# Shaping a minibinder for an archaeal thioredoxin family protein

The target is a thioredoxin family protein from Archaea. Its site consists mostly of loops beside a short helical stretch, mixing aromatic and hydrophobic side chains with lysines and arginines.

Target sequence: MRRGMAESIEPGTTAPEFNLPNANDGSGGTQVSLSQTLGDKGGVIMFTCNHCPYVVGSEGRIEEIAEKSRKSGLGFVGINSNDPVKYEADSWDNMVKRAKRGMTYPYLHDEDQIVATSYGAERTPEFYLVSSSGVIVYRGRMDDSPRDPSHATTTDLSDAIDEYINGREISNPRTQSIGCSVKWKI

Starting binder, 70 residues: QFDPNEAYRIAMGALERVLKSKNGAEALKIYDKYHQKIQRDMWELFEQGEFELLEQVDAMMAMMQERARQ

Here is the predicted structure of the unmutated complex.
Amino acid sequence: MRRGMAESIEPGTTAPEFNLPNANDGSGGTQVSLSQTLGDKGGVIMFTCNHCPYVVGSEGRIEEIAEKSRKSGLGFVGINSNDPVKYEADSWDNMVKRAKRGMTYPYLHDEDQIVATSYGAERTPEFYLVSSSGVIVYRGRMDDSPRDPSHATTTDLSDAIDEYINGREISNPRTQSIGCSVKWKI
Amino acid sequence: QFDPNEAYRIAMGALERVLKSKNGAEALKIYDKYHQKIQRDMWELFEQGEFELLEQVDAMMAMMQERARQ
Repeated sequence: MRRGMAESIEPGTTAPEFNLPNANDGSGGTQVSLSQTLGDKGGVIMFTCNHCPYVVGSEGRIEEIAEKSRKSGLGFVGINSNDPVKYEADSWDNMVKRAKRGMTYPYLHDEDQIVATSYGAERTPEFYLVSSSGVIVYRGRMDDSPRDPSHATTTDLSDAIDEYINGREISNPRTQSIGCSVKWKI
Repeated sequence: QFDPNEAYRIAMGALERVLKSKNGAEALKIYDKYHQKIQRDMWELFEQGEFELLEQVDAMMAMMQERARQ
């Protein structure tokens, strides 16, 4: 049921719940839930991983958008749903090691992949902006060039955040995520 | 010395073997044999700016994974 259900969670629907262990416990504690992420104003959920070139290639911009989110009163979390056995780089221990190298946001471990399945997440990085009432208002990419910032011509997630915090309807609520496929357990 | 075209050929060969397998268990054995090599090659493709090949190799990896889950 993992593939073939393209776009199973779209803007306008309720974000699935989660409560996951956090590999970056100095940022958010040892377990982080959806409601803790949203707080009073909403939040950003990023499906991510340790070893995807698209994630690593955009790491600096990810830190910048996480900072922007927090300054706007929004939560920001990363969720790693990749198979940690076949892809040891995505193991809990390696998530902890990566987080210690200066990661500024909670880094959650979706080991059984239930959260990624319930969100319909297909790519890393892939972003969901969720309102304070738990409704997805944006789903997609951060920008159009995660591989190379010098070629980025859009600021998709940043624009959605600006529109949301200013009480405006999000003009482009759904974009195509650019990244590696989530690595499912077999 | 890393060769992007060889990386593509290795991934394609692995995919062909997976698609010809009798069942998911056989596909999984082939996937397990190659997936770490292909993942390392994807990283090298990224480092060399070979983004079209990278996208194709990632798609082949996803196809192998899907077949192995059946």

Each round makes one replacement in the binder and compares the result with the best design so far. All structures and binding effects are computed, and only experiments could confirm them.

## Round 1: H35->P

What does H35->P do in the binder's second helix?

It is predicted to diminish binding sharply. H35 rests against the target's K86, whereas the proline variant cannot be placed reliably on the target. Proline lacks the backbone amide hydrogen that a helix uses, so it probably distorts this part of the binder. The starting design stays.

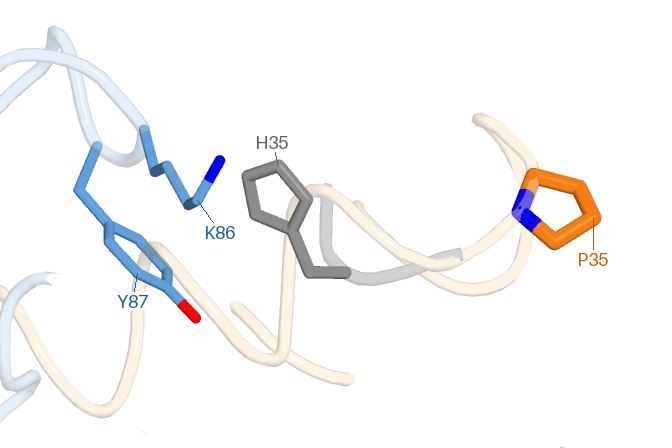
H35->P overlaid on the earlier pose near target K86 and Y87, with the old side chain gray, the new one orange and target residues blue. Only one of the repeated predictions is pictured each time, with dashes for its possible hydrogen bonds; the discussion ignores those that don't recur across predictions.

## Round 2: R69->F

How does R69->F, at the end of the third helix, fare?

The variant is predicted to bind much worse. R69 lies against the target's W184 and I186 and hydrogen bonds to the backbone of K185. Phenylalanine has no side-chain donor for that bond, which may be why no dependable arrangement emerges. R69 is retained.

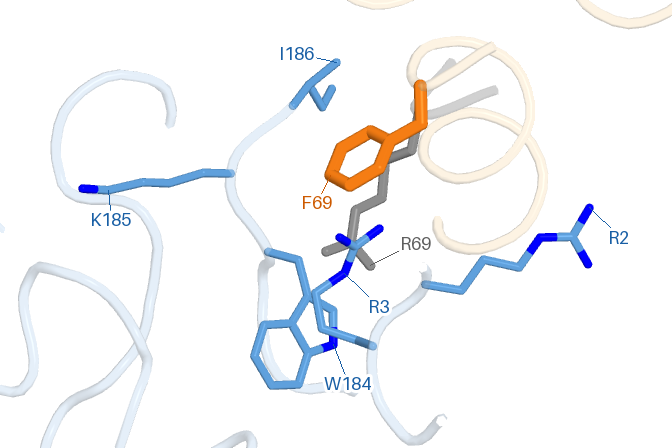
R69->F with target R2, R3, W184, K185 and I186.

## Round 3: F46->I

What follows when F46->I trades a ring for a branched chain in the second helix?

Predicted binding diminishes greatly. F46 covers the target's P53, G57 and R147, while the isoleucine variant has no clear placement. A broad, flat ring plausibly spans this patch in a way the shorter isoleucine cannot. The replacement is dropped.

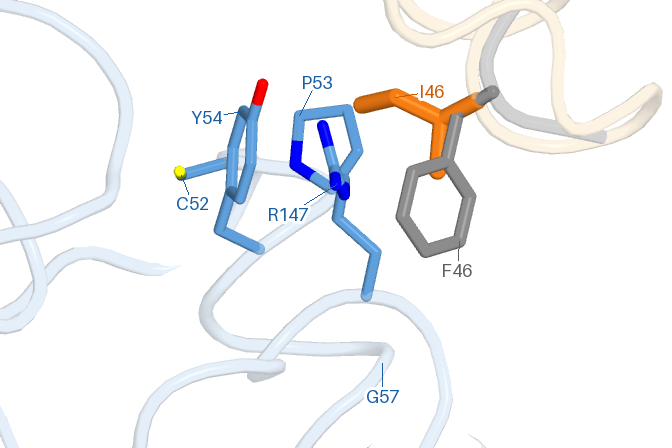
F46->I superimposed on the earlier pose, beside target P53, Y54, G57 and R147.

## Round 4: M61->H

How does the third helix respond to M61->H?

This replacement is predicted to boost binding. M61 only leans on the target's K183. Histidine keeps that contact and adds a hydrogen bond to the target's Y87, so a polar ring seems well suited to a spot near a tyrosine hydroxyl.

Elsewhere, binder Q39 and W43 gain hydrogen bonds to target H51, while binder D58 loses its salt bridge to target K183. H61 is carried forward.

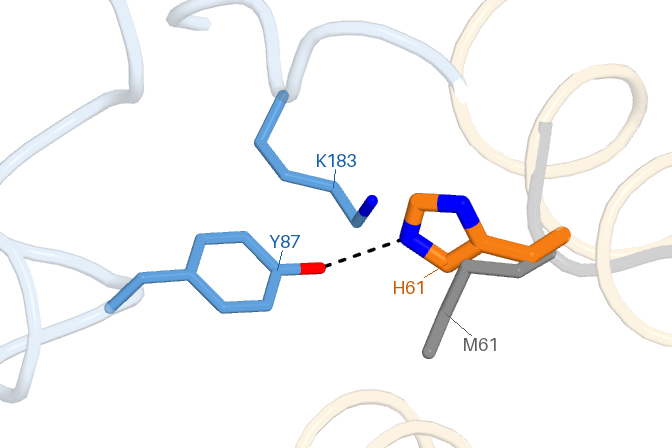
M61->H beside target Y87 and K183.

## Round 5: R69->L

What happens when R69->L removes a charge near the binder's end?

The design is predicted to bind worse. In the best design so far, R69 also touches the target's R3, bringing like charges together. Leucine removes that repulsion but touches only target I186, giving up R3, W184 and the bond to the K185 backbone. Arginine's reach and hydrogen bonding apparently outweigh the repulsion, and it stays.

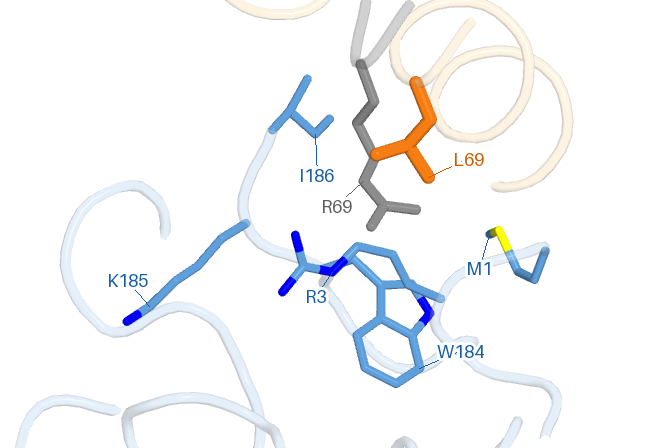
R69->L among target M1, R3, W184, K185 and I186.

## Round 6: R69->H

And what of a polar ring at that position, R69->H?

It is predicted to diminish binding. Histidine touches and hydrogen bonds to the target's R3 but leaves W184, K185 and I186, and binder H35 stops packing against target K86. Together with the phenylalanine and leucine variants, this suggests that arginine's hold on the target's tail is what matters here. R69 remains.

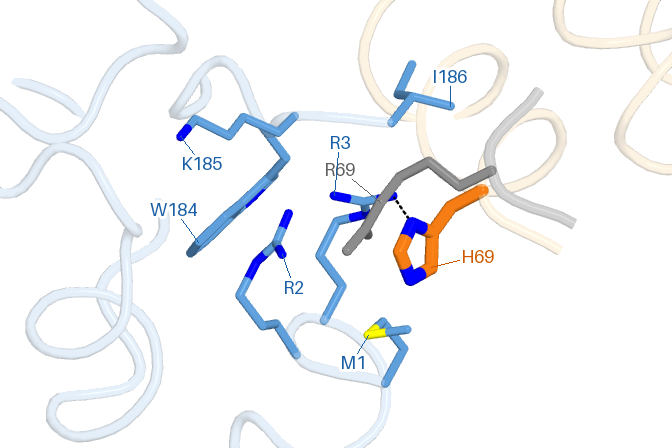
R69->H with target R3, W184, K185 and I186.

## Round 7: H35->I

What is the effect of a hydrophobic side chain, H35->I, in the second helix?

This variant is predicted to bind worse. By now H35 touches the target's K86 and Y87 and hydrogen bonds to the K86 backbone. Isoleucine keeps only Y87, and binder Q39 loses its bond to the backbone of target H51.

Binder D58 regains its salt bridge to target K183, while binder R69 meets the like-charged target R2. The lost hydrogen bonds are a likely cost, and H35 is kept.

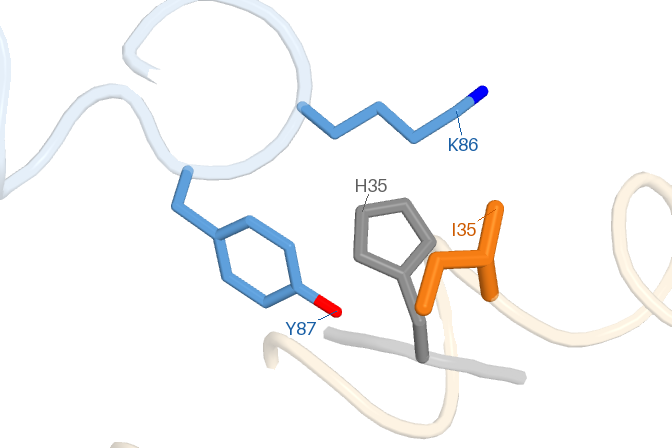
H35->I next to target K86 and Y87.

## Round 8: W43->F

How does a smaller aromatic ring, W43->F, do in the second helix?

The design is predicted to bind better. Phenylalanine gives up tryptophan's hydrogen bond to the target's H51 but still lies against H51, C52, P53 and V56. Nearby, binder F46 regains contact with target G57. The smaller ring may let the helix settle more snugly on this largely nonpolar patch. F43 joins H61 in the best design so far.

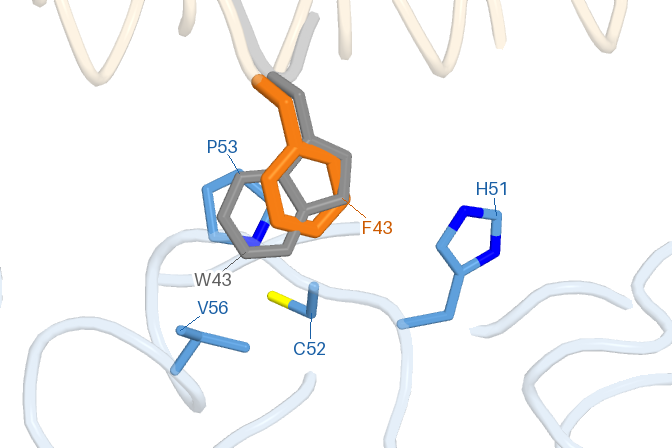
W43->F against target H51, C52, P53 and V56.

## Round 9: H35->P

With H61 and F43 in place, what does H35->P do?

Once more it is predicted to diminish binding severely. H35 bonds to the backbone of the target's K86 and touches Y87, but with proline the binder's position becomes uncertain. The same result in two backgrounds supports the idea of a disrupted helix, and the replacement is discarded.

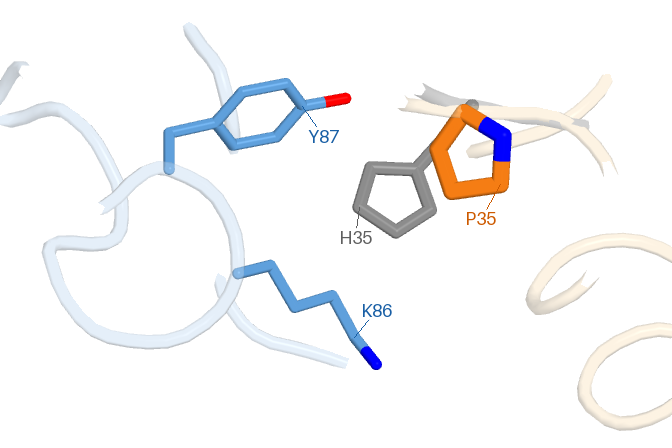
H35->P laid over the earlier pose, with target K86 and Y87.

## Round 10: Q39->N

What comes of shortening an amide in the second helix with Q39->N?

Predicted binding is essentially unchanged. Q39 bonds to the backbone of the target's H51 and touches H51 and Y87. Asparagine still hydrogen bonds to H51 and touches Y87. Binder Q36 also gains a bond to the backbone of target K86, and the backbone of binder F46 gains one to target R147. Either amide seems to serve, and Q39 stays.

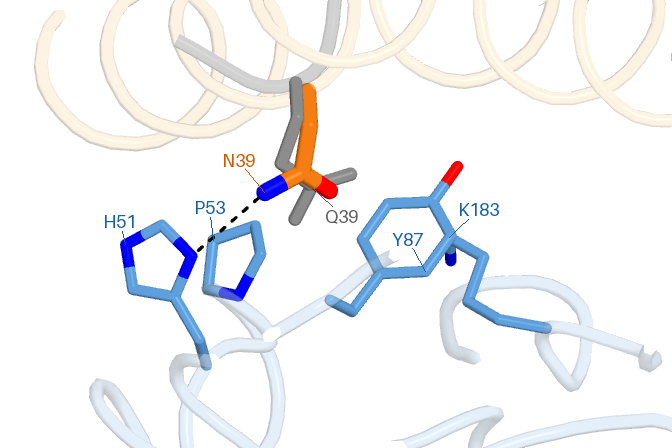
Q39->N amid target H51, P53, Y87 and K183.

## Round 11: H35->F

How does H35->F, exchanging one ring for another, turn out?

The variant is predicted to bind worse. Phenylalanine touches both K86 and Y87 of the target but cannot make histidine's bond to the K86 backbone. Binder Q65 also loses contact with target I186, although binder D58 recovers its salt bridge to target K183. As with isoleucine, packing alone appears to be a poor substitute for the hydrogen bond. H35 is retained.

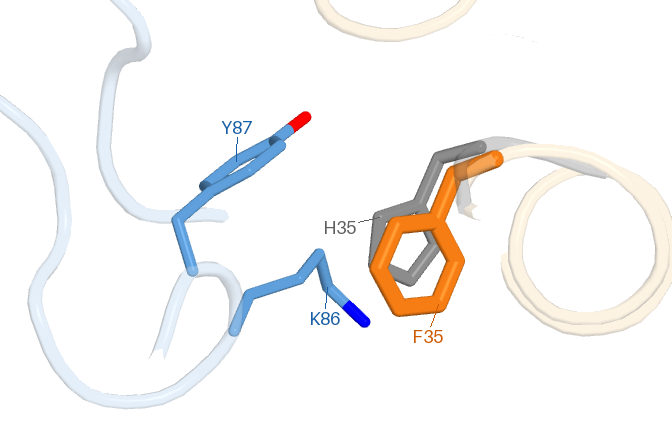
H35->F alongside target K86 and Y87.

## Round 12: F51->E

What does a negative charge, F51->E, do early in the third helix?

The design is predicted to bind about as well as before. Like phenylalanine, glutamate lies against the target's R147, and it forms no salt bridge there despite the opposite charges. New contacts elsewhere, including binder D58 with target K183 and binder H61 packing against target Y87, bring no net gain. The ring seems dispensable, though F51 stays.

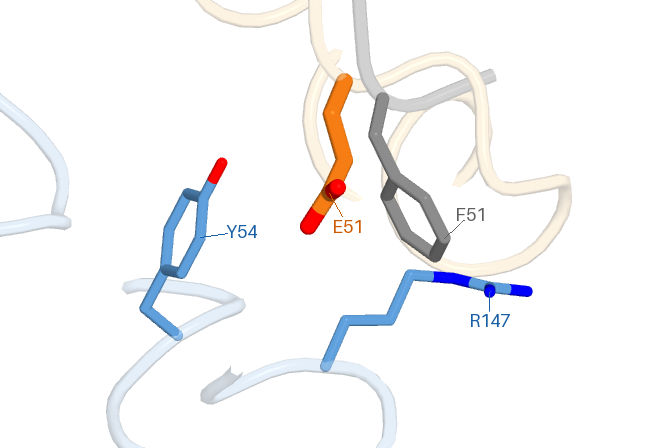
F51->E near target Y54 and R147.

## Round 13: F51->A

What if F51->A leaves just a methyl group there?

This is predicted to diminish binding drastically. F51 rests on the target's R147, while the alanine variant yields no trustworthy arrangement. Since glutamate is tolerated, the position probably needs a side chain long enough to lie along that arginine, aromatic or otherwise. The replacement is set aside.

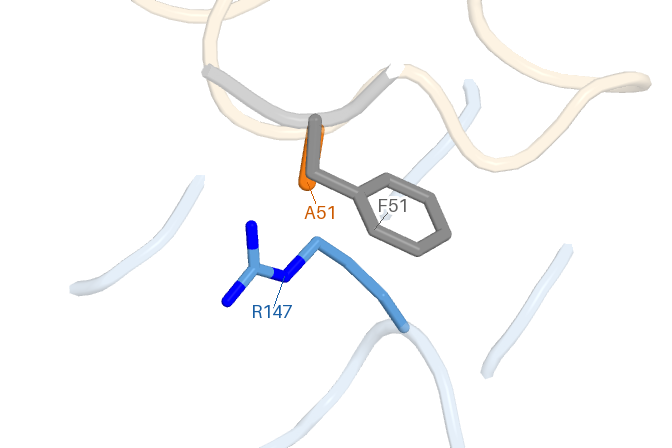
F51->A overlaid on the earlier pose beside target R147.

## Round 14: D58->A

How does D58->A, in the middle of the third helix, affect the design?

It is predicted to bind far worse. D58 forms a salt bridge with the target's R123, touches C180 and hydrogen bonds to both the backbone and side chain of S181. Alanine merely grazes target Y54.

The binder shifts, its Y31 leaving target K86 and its Q65 no longer packing against target K183 and W184. A new salt bridge from binder E55 to target R147 does not compensate. D58 appears to hold the binder in register, and it is kept.

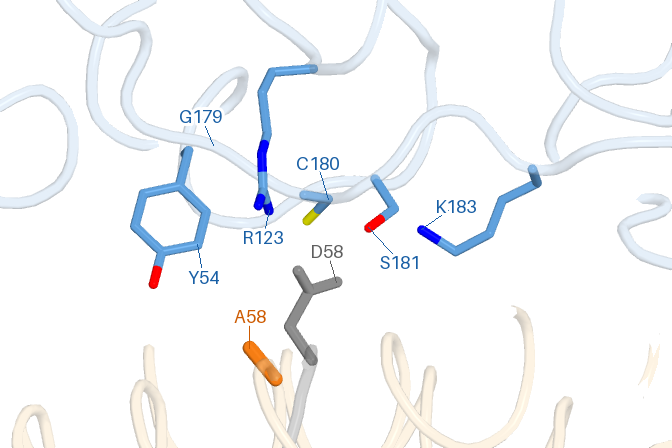
D58->A with target Y54, R123, C180, S181 and K183.

## Round 15: F43->M

What does a flexible chain, F43->M, do in the second helix?

Binding is predicted to diminish steeply. Methionine keeps the target's P53 and V56 but loses H51 and C52, while binder L54 picks up target P53. Both tryptophan and phenylalanine cover the whole patch, which suggests that it calls for an aromatic face. F43 remains.

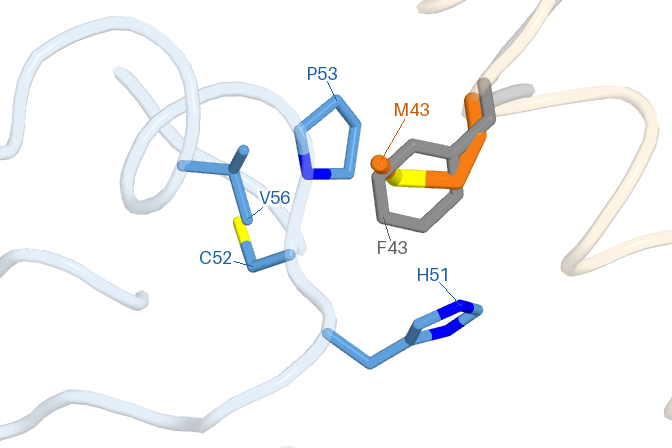
F43->M facing target H51, C52, P53 and V56.

## Round 16: L28->I

What happens when L28->I moves a side-chain branch in the second helix?

It is predicted to boost binding greatly. Leucine and isoleucine both rest against the target's I186, so the contacts do not explain the gain. I28 is carried forward.

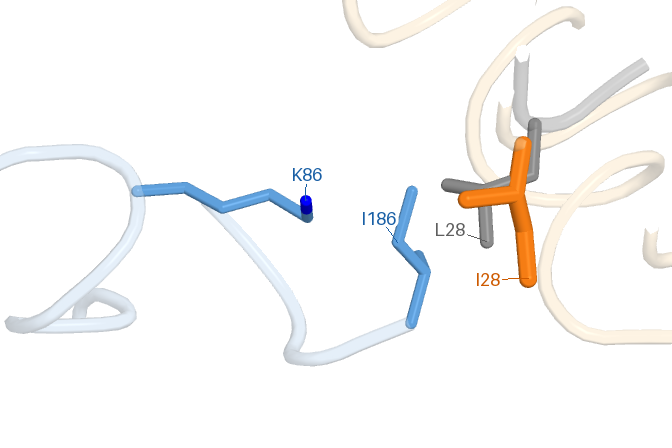
L28->I close to target K86 and I186.

## The resulting design

The best design overall combines L28->I, W43->F and M61->H. It is predicted to bind far better than the start, and its interface is modelled with confidence.

Final sequence: QFDPNEAYRIAMGALERVLKSKNGAEAIKIYDKYHQKIQRDMFELFEQGEFELLEQVDAMHAMMQERARQ

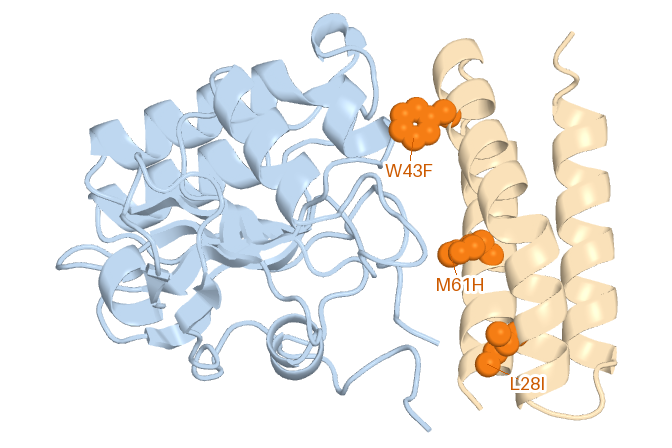
The whole final complex, with the target pale blue, the binder pale orange and the changed side chains I28, F43 and H61 as orange spheres.

## What does this target want from a binder?

Along the binder's second helix, the predictions favor aromatic rings at 43 and 46 over the patch around the target's P53, with phenylalanine preferred to tryptophan at 43. They favor isoleucine at 28 against target I186, histidine at 35 to bond to the backbone of target K86, and either amide at 39 beside target H51. Binder Y31 and D32 also engage the target's K86 and Y87 loop, but are untested.

Along the third helix, they favor aspartate at 58 for target R123 and S181, histidine at 61 for target Y87, and arginine at 69 for the target's tail. Position 51 accepts phenylalanine or glutamate, both long enough to reach target R147.

The predictions argue against proline or purely hydrophobic side chains at 35, losing the rings at 43 or 46, trimming 51 or 58 to alanine, and exchanging R69 for a side chain that gives up its bond to the target's backbone.